The starting design was a 72-residue helical minibinder modelled against a cell wall-associated NlpC family hydrolase from Fluviicoccus.

Target: MNFHRMTPRFAVLLLTVLTLFGCATTRASMPHAALLHVTGEEMLISAYGLMGTPYTPGGTSPSEGFDCSGFVRYVLLENGLSLPERSSDEMYRAGWQPVSREALKPGDLVFFQIGRQSRVNHVGIYVGDGQFIHAPARGGAVRVENLSLPYWQAAWSGARRVAAGG

Starting binder: MKPPETIEEAKAYLLEIIEKAKAGKLTPDEEEVFEEFIRMVRAGRKKSGRSLYRSPAFLELFREFVRSVARR

Co-folded model of the target and the binder:
Amino acid sequence: MNFHRMTPRFAVLLLTVLTLFGCATTRASMPHAALLHVTGEEMLISAYGLMGTPYTPGGTSPSEGFDCSGFVRYVLLENGLSLPERSSDEMYRAGWQPVSREALKPGDLVFFQIGRQSRVNHVGIYVGDGQFIHAPARGGAVRVENLSLPYWQAAWSGARRVAAGG
Amino acid sequence: MKPPETIEEAKAYLLEIIEKAKAGKLTPDEEEVFEEFIRMVRAGRKKSGRSLYRSPAFLELFREFVRSVARR
Repeated sequence: MNFHRMTPRFAVLLLTVLTLFGCATTRASMPHAALLHVTGEEMLISAYGLMGTPYTPGGTSPSEGFDCSGFVRYVLLENGLSLPERSSDEMYRAGWQPVSREALKPGDLVFFQIGRQSRVNHVGIYVGDGQFIHAPARGGAVRVENLSLPYWQAAWSGARRVAAGG
Repeated sequence: MKPPETIEEAKAYLLEIIEKAKAGKLTPDEEEVFEEFIRMVRAGRKKSGRSLYRSPAFLELFREFVRSVARR
């Protein structure tokens, strides 16, 4: 289906005759299949490519820098997941699948209450082996942290699996 | 790790590099590969406003770089 102006920009066809599907009529079209292709691995690639990006309050892009939710939102958008949610608390309440600490998989979102707050106020992306990546705070940059550190254990609020249906 | 021969293998190779980086187990050649990956992602975002690491062109350049390091 090519009734959109997106067809000229479909370097997606350059992606593949096969992966654009599509063909086949694609039908299959691409849209829902592309969402189904987003894996924890792809989230990790996207997130690690942002290592060292400075923290900026309200920041939502690599060029301006990120705050915690802006980093997560950017990674999800790069992987085809558009979110209306802007804050970590909104993401926590978005209705995605809750995940226990013991069932974490790479790509899951991890949420925290830092300080004496009544709501979630921080978010990162689980990368496996007890670790998550985040944009931490003013003066910092995107980096990996260990969930086992007492600071993060005390702040832990929960985790969510995005788009998982699964 | 074996140098990748296909684009799909290049993606798998990159994931292995990331896991080794987390564990602090990169060899010097693998550190060079990881640093080059970061440079390539940043350069692509500077040009296009987004990561291009899924594009075949990006993965092919990455694959060629990995293989060039392996040949030294």

Its first two helices lay across the target helix bearing Ile45, Tyr48 and Gly49. Binder Leu14, Leu15, Ile18, Phe37 and Tyr53 surrounded that isoleucine, while binder Arg45 hydrogen-bonded to the backbone of target Ser46 and Gly49 and paired with Glu78. At the edges, binder Lys11 and Arg54 formed salt bridges with target Glu42, and binder Lys22 with target Asp129. All structures and binding effects here were computed from models of the complex, not measured.

Each variant was built on the best design so far, the incumbent, and compared with it. Mutations always refer to the binder.

The first variant was I38V, predicted to do essentially nothing to binding. Ile38, on helix 2, only grazed target Tyr48 and Gly49. Valine did likewise and also brushed Met51, so there was apparently little packing to lose. The starting design stayed.

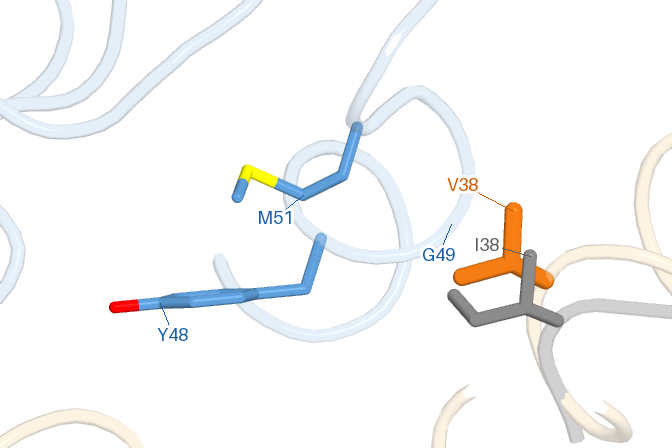
I38V beside target Tyr48, Gly49 and Met51, with the old side chain gray, the new one orange and target residues blue. Each close-up shows one of several predicted models, with close polar atoms joined by dashes; only those that persist from model to model count as bonds in the text.

V41S yielded a binder predicted to grip the target far more firmly, and it became the incumbent. Valine and serine at this helix 2 position both rested on target Gly49, so the contacts alone did not explain the gain. Glycine leaves its backbone exposed, and a smaller side chain may have let the helices settle together more comfortably.

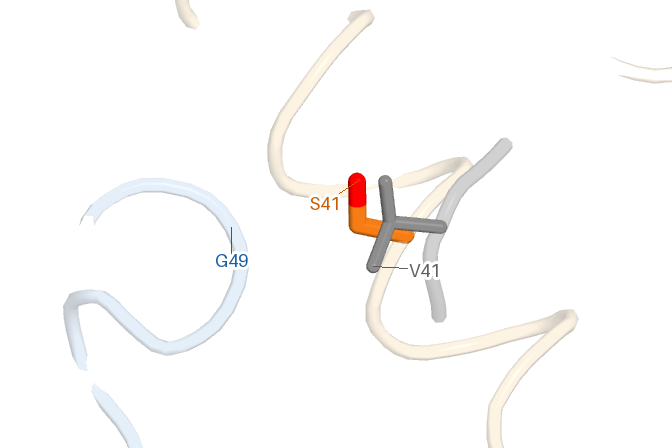
V41S facing target Gly49.

With K11T, K22I and R42Y together, predicted association was strongly disfavored. No reliable binding pose emerged. Lys11 had paired with target Glu42, and Lys22 had paired with Asp129 and hydrogen-bonded to the Val127 backbone, while Arg42 had made only glancing contacts. Removing three positive charges facing an acidic site may have hurt, but their effects could not be separated.

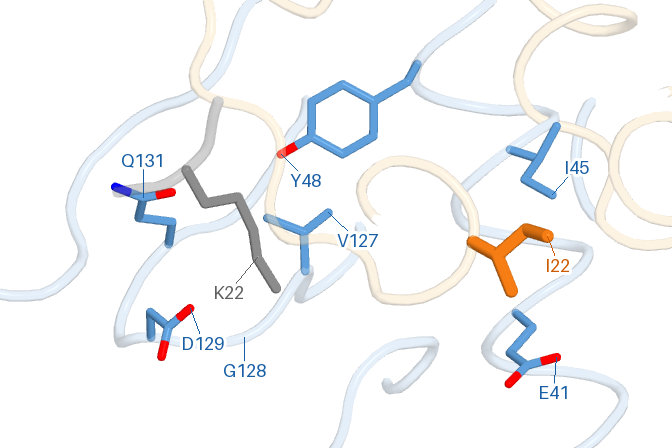
K22I laid onto the incumbent's pose, near target Tyr48, Val127, Asp129 and Gln131.

Next came K11A, L15I and I38F, predicted to reduce binding sharply. The model could not place this binder with any certainty. The variant removed the Lys11 salt bridge, reshaped Leu15 against target Glu41 and Ile45, and put a ring where Ile38 now met target Met51. Any of these could have contributed.

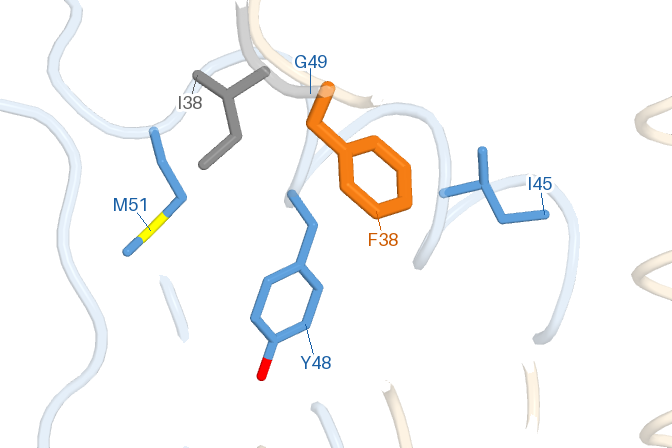
I38F laid onto the incumbent's pose, near target Ile45, Tyr48, Gly49 and Met51.

L15I alone gave a binder expected to hold on about as firmly as the incumbent, and it was not kept. Isoleucine covered target Glu41 and Ile45 as leucine had. This suggested that the previous loss needed K11A, I38F or both.

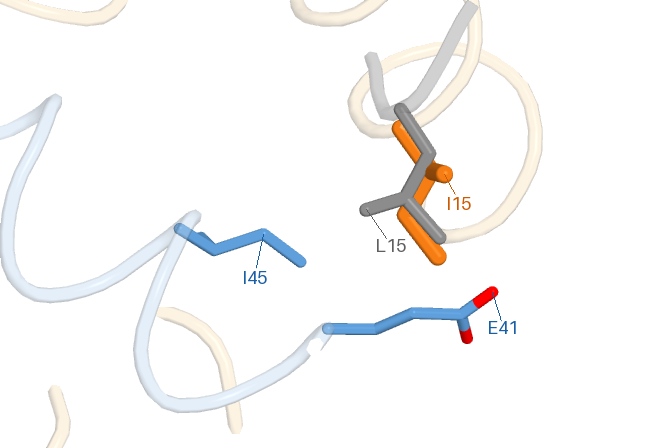
L15I against target Glu41 and Ile45.

For the variant carrying L15V, I38Y and S51L, modelled association fell far below the incumbent's. Its pose was unresolved. It shortened a helix 1 contact with target Ile45, again put an aromatic residue by target Met51, and enlarged the loop serine resting on target Glu78. Crowding at binder position 38 was plausible but unproven.

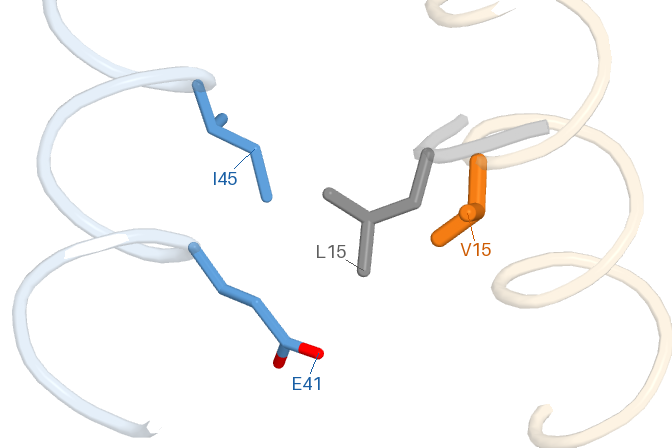
L15V laid onto the incumbent's pose, by target Glu41 and Ile45.

Pairing I18V with R45W was predicted to weaken binding greatly. Val18 still reached target Tyr48 but no longer Ile45. Trp45 lay against target Pro62 and Tyr74, without arginine's backbone hydrogen bonds or its salt bridge to Glu78. The binder shifted, and its Lys22 lost target Asp129. Added ring surface apparently did not make up for these losses.

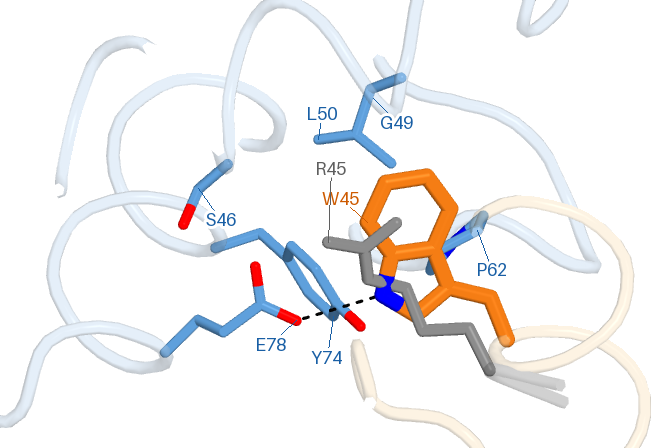
R45W near target Ser46, Gly49, Pro62, Tyr74 and Glu78, with the old binder laid onto the new pose.

L15N with F37T produced a much looser predicted grip. No convincing complex formed in the model. Leu15 and Phe37 had both covered target Ile45, with Phe37 also spanning Tyr48 and Gly49. Two small polar replacements probably left that hydrophobic patch poorly buried.

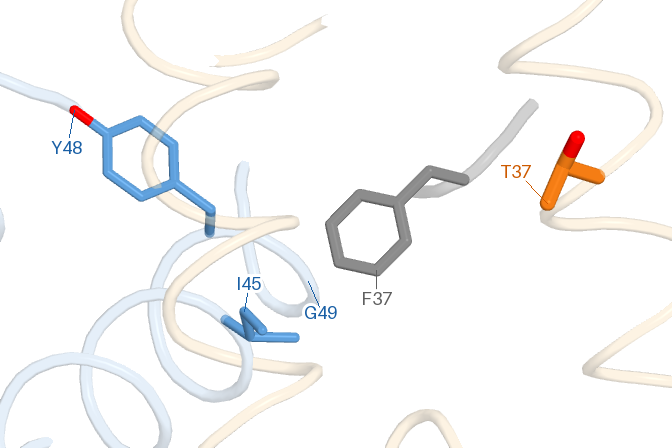
F37T laid onto the incumbent's pose, over target Ile45, Tyr48 and Gly49.

With A10L and I17L, association was computed to be more favorable, and both were carried forward. Neither helix 1 position touched the target consistently, before or after. Elsewhere, binder Lys11 gained a salt bridge to target Glu41, and the backbone of binder Gly49 hydrogen-bonded to target Tyr74, although binder Tyr53 left target Ser46. Altered packing within the binder may have adjusted how it sat.

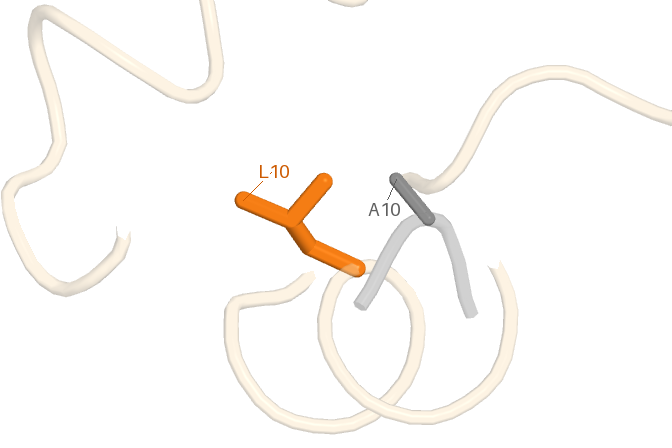
A10L, with no target residue close enough to draw.

The predicted call for L15H plus I38F was a large drop in binding. The binder had no dependable placement. Histidine put a polar ring where leucine had met target Glu41 and Ile45, and phenylalanine added bulk by Met51. Every variant with an aromatic residue at binder position 38 had now fared badly, though always alongside other mutations.

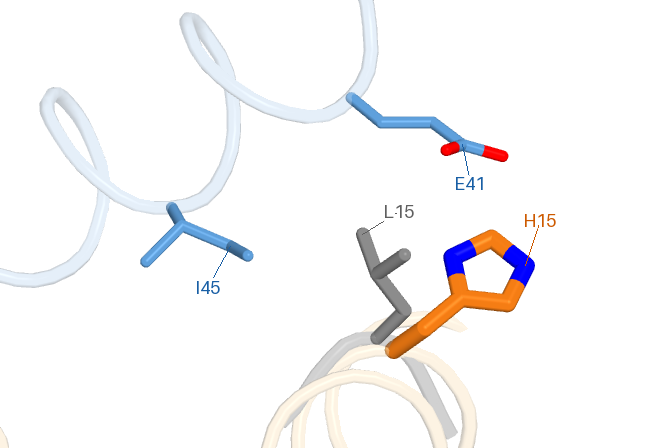
L15H laid onto the incumbent's pose, by target Glu41 and Ile45.

L15Y and Y53V made a binder predicted to grip less firmly. Tyr15 contacted target Glu41 and Leu44, giving up Ile45. In the loop, Val53 lost tyrosine's hydrogen bond to target Glu42 and only skimmed Ile45. The pose moved, and binder Phe37 also left that isoleucine. New hydrogen bonds from binder Arg45 to target Met51 and Thr53 apparently did not compensate.

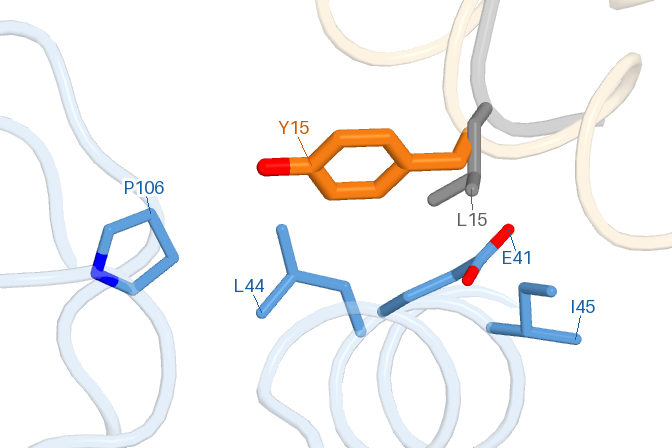
L15Y among target Glu41, Leu44, Ile45 and Pro106.

For I38V, A43E and G49A combined, predicted association was less favorable than the incumbent's. Val38 kept the contact with target Met51, and position 43 stayed off the interface. Replacing binder Gly49 removed its backbone hydrogen bond to target Tyr74, and binder Ser51 lost its own to Glu78. Glycine can adopt turns that alanine resists, making the loop a reasonable suspect.

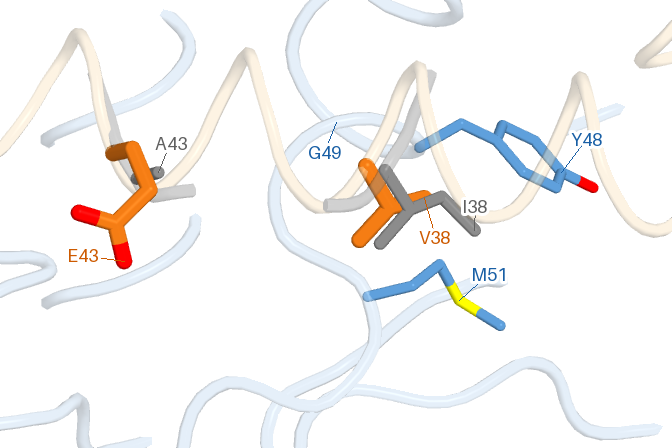
I38V and A43E, with target Tyr48, Gly49 and Met51.

The single mutation R50N was predicted to reduce binding severely. This loop arginine had only brushed target Tyr74 and Glu78, and asparagine brushed just Glu78, yet the pose shifted. Such light contacts did not explain the loss. Arginine may have supported the loop's shape or supplied useful charge near the acidic surface.

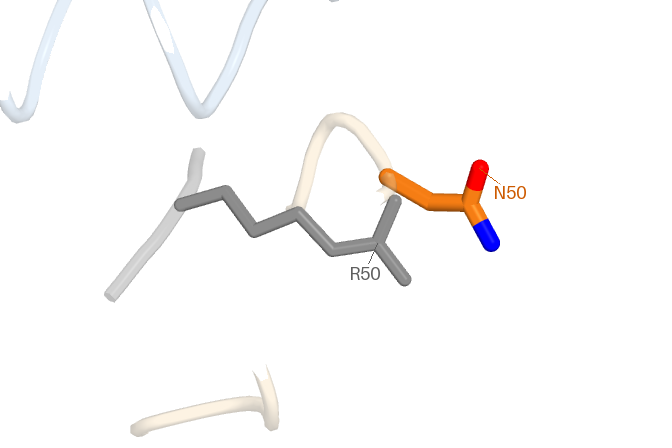
R50N with the old binder laid onto the new pose, and no target residue close enough to draw.

F37A, R45F and L52N yielded a binder expected to hold far more weakly. Ala37 gave up phenylalanine's contacts with target Ile45, Tyr48 and Gly49. Phe45 sat against target Leu50, Pro62 and Tyr74 but could not supply arginine's hydrogen bonds or charge. Position 52 had no lasting target contact either way, so the other two seemed likelier causes.

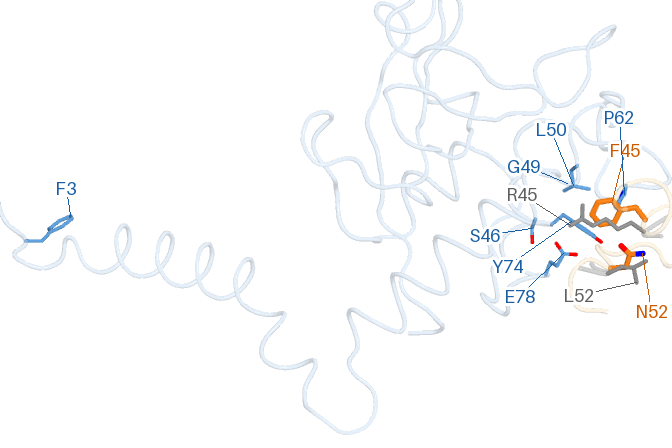
R45F and L52N, with target Ser46, Gly49, Leu50, Pro62, Tyr74 and Glu78.

With S41T, Y53F and R54F, modelled association was disfavored. Thr41 gained a hydrogen bond to the target Gly49 backbone, but target Glu42 lost both the Tyr53 hydroxyl and the Arg54 salt bridge. The phenylalanines still made contact, Phe53 with target Ile45 and Ser46 and Phe54 with Glu42. Nonpolar rings were probably poor company for that carboxylate.

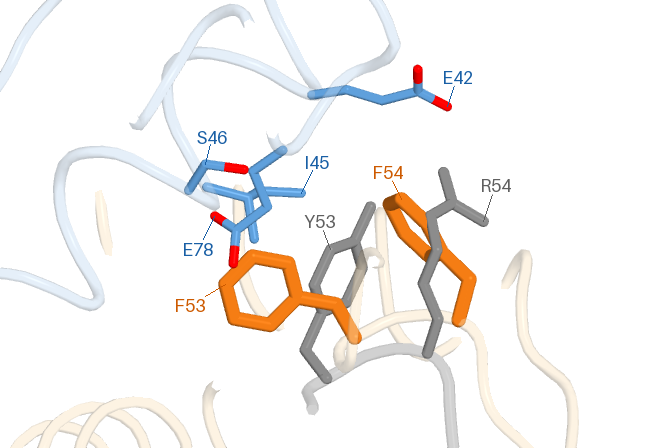
Y53F and R54F near target Glu42, Ile45, Ser46 and Glu78.

K11W came out with no appreciable change in predicted binding, and it was not adopted. Tryptophan gave up lysine's salt bridges to target Glu41 and Glu42 but lay against Glu42 and Ile45. Its broad surface may have offset the lost charge, so those salt bridges did not appear essential.

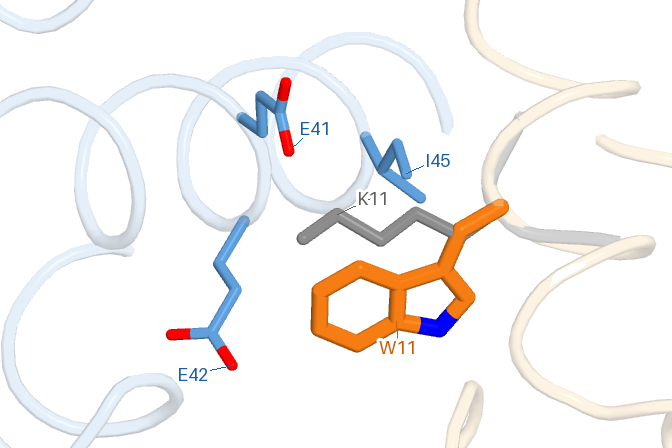
K11W beside target Glu41, Glu42 and Ile45.

E31R, A43E and E60K gave a firmer predicted grip, and this variant became the incumbent. Positions 31 and 43 on helix 2 and 60 on helix 3 had no persistent target contacts before or after, leaving no direct explanation. The more positive net charge may have suited the acidic site, or the helices may have been stabilized.

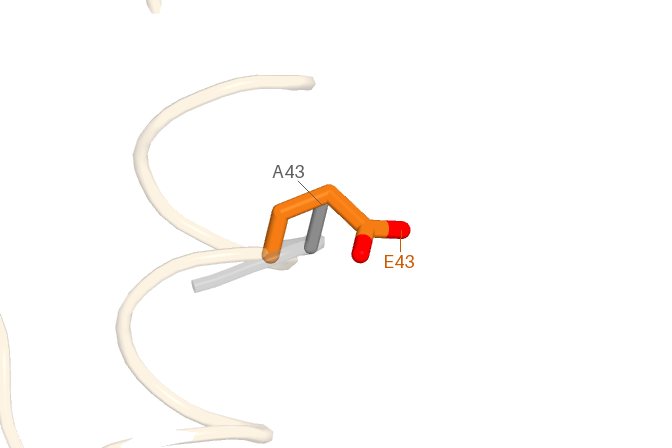
A43E, with no target residue close enough to draw.

For I18L with K22R, predicted association was on par with the incumbent, which was retained. Leu18 kept target Ile45 and Tyr48 while dropping Leu44. Arg22 preserved lysine's salt bridge to target Asp129 and hydrogen bond to the Val127 backbone, and added packing on Gln131. Both replacements seemed to do much the same jobs as the originals.

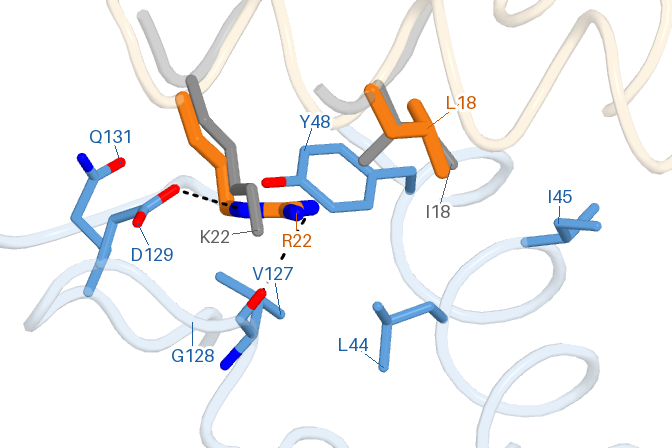
K22R and I18L near target Leu44, Ile45, Tyr48, Val127, Asp129 and Gln131.

L14G with R45G was predicted to cut binding heavily. Gly14 no longer reached target Ile45, and Gly45 lost arginine's hydrogen bonds and its salt bridge to target Glu78. Binder Lys46 picked up target Pro62 and Ser63, apparently too little to compensate. Glycines may also have loosened both helices.

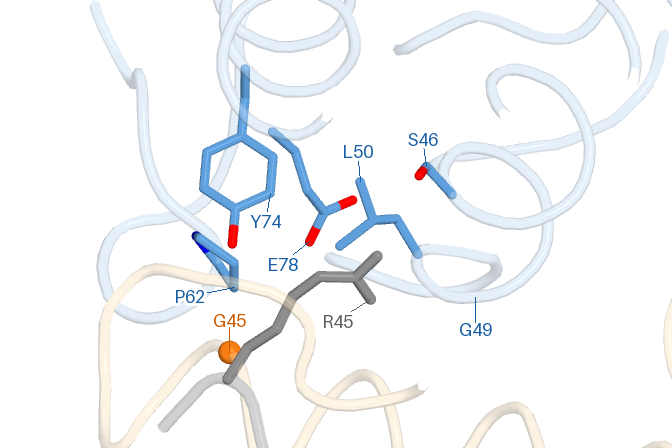
R45G near target Ser46, Gly49, Leu50, Pro62, Tyr74 and Glu78.

The best design overall carried A10L, I17L, E31R, V41S, A43E and E60K. It was predicted to bind far better than the start, with a confidently modelled interface.

Final binder: MKPPETIEELKAYLLELIEKAKAGKLTPDEREVFEEFIRMSREGRKKSGRSLYRSPAFLKLFREFVRSVARR

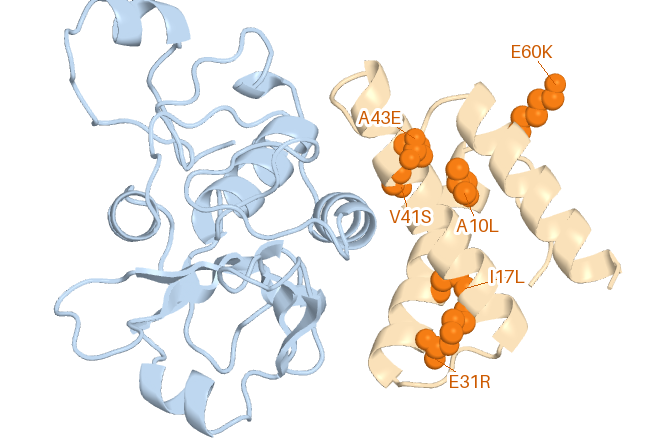
The final complex, with the target pale blue, the binder pale orange and side chains that differ from the start shown as orange spheres.

The predictions favored hydrophobic cover over target Ile45 and Tyr48, supplied by binder Leu14, Leu15, Ile18 and Phe37, with leucine and isoleucine exchanges tolerated at 15 and 18. Opposite target Gly49, they favored a small serine at binder position 41, the clearest single gain. Binder Arg45 combined backbone hydrogen bonds, packing and a salt bridge to target Glu78, and every variant replacing it scored much worse, though each had other mutations.

Around the rim, the models favored a long positive side chain at binder position 22 for target Asp129, and Tyr53 and Arg54 as polar partners for target Glu42. Position 11 accepted lysine or tryptophan. Changes away from the interface also helped in combination. The predictions argued against replacing binder Arg50 with asparagine and, on the weaker evidence of combined mutations, against altering binder Gly49, putting aromatics at 38, placing polar residues at 15 or shrinking Phe37.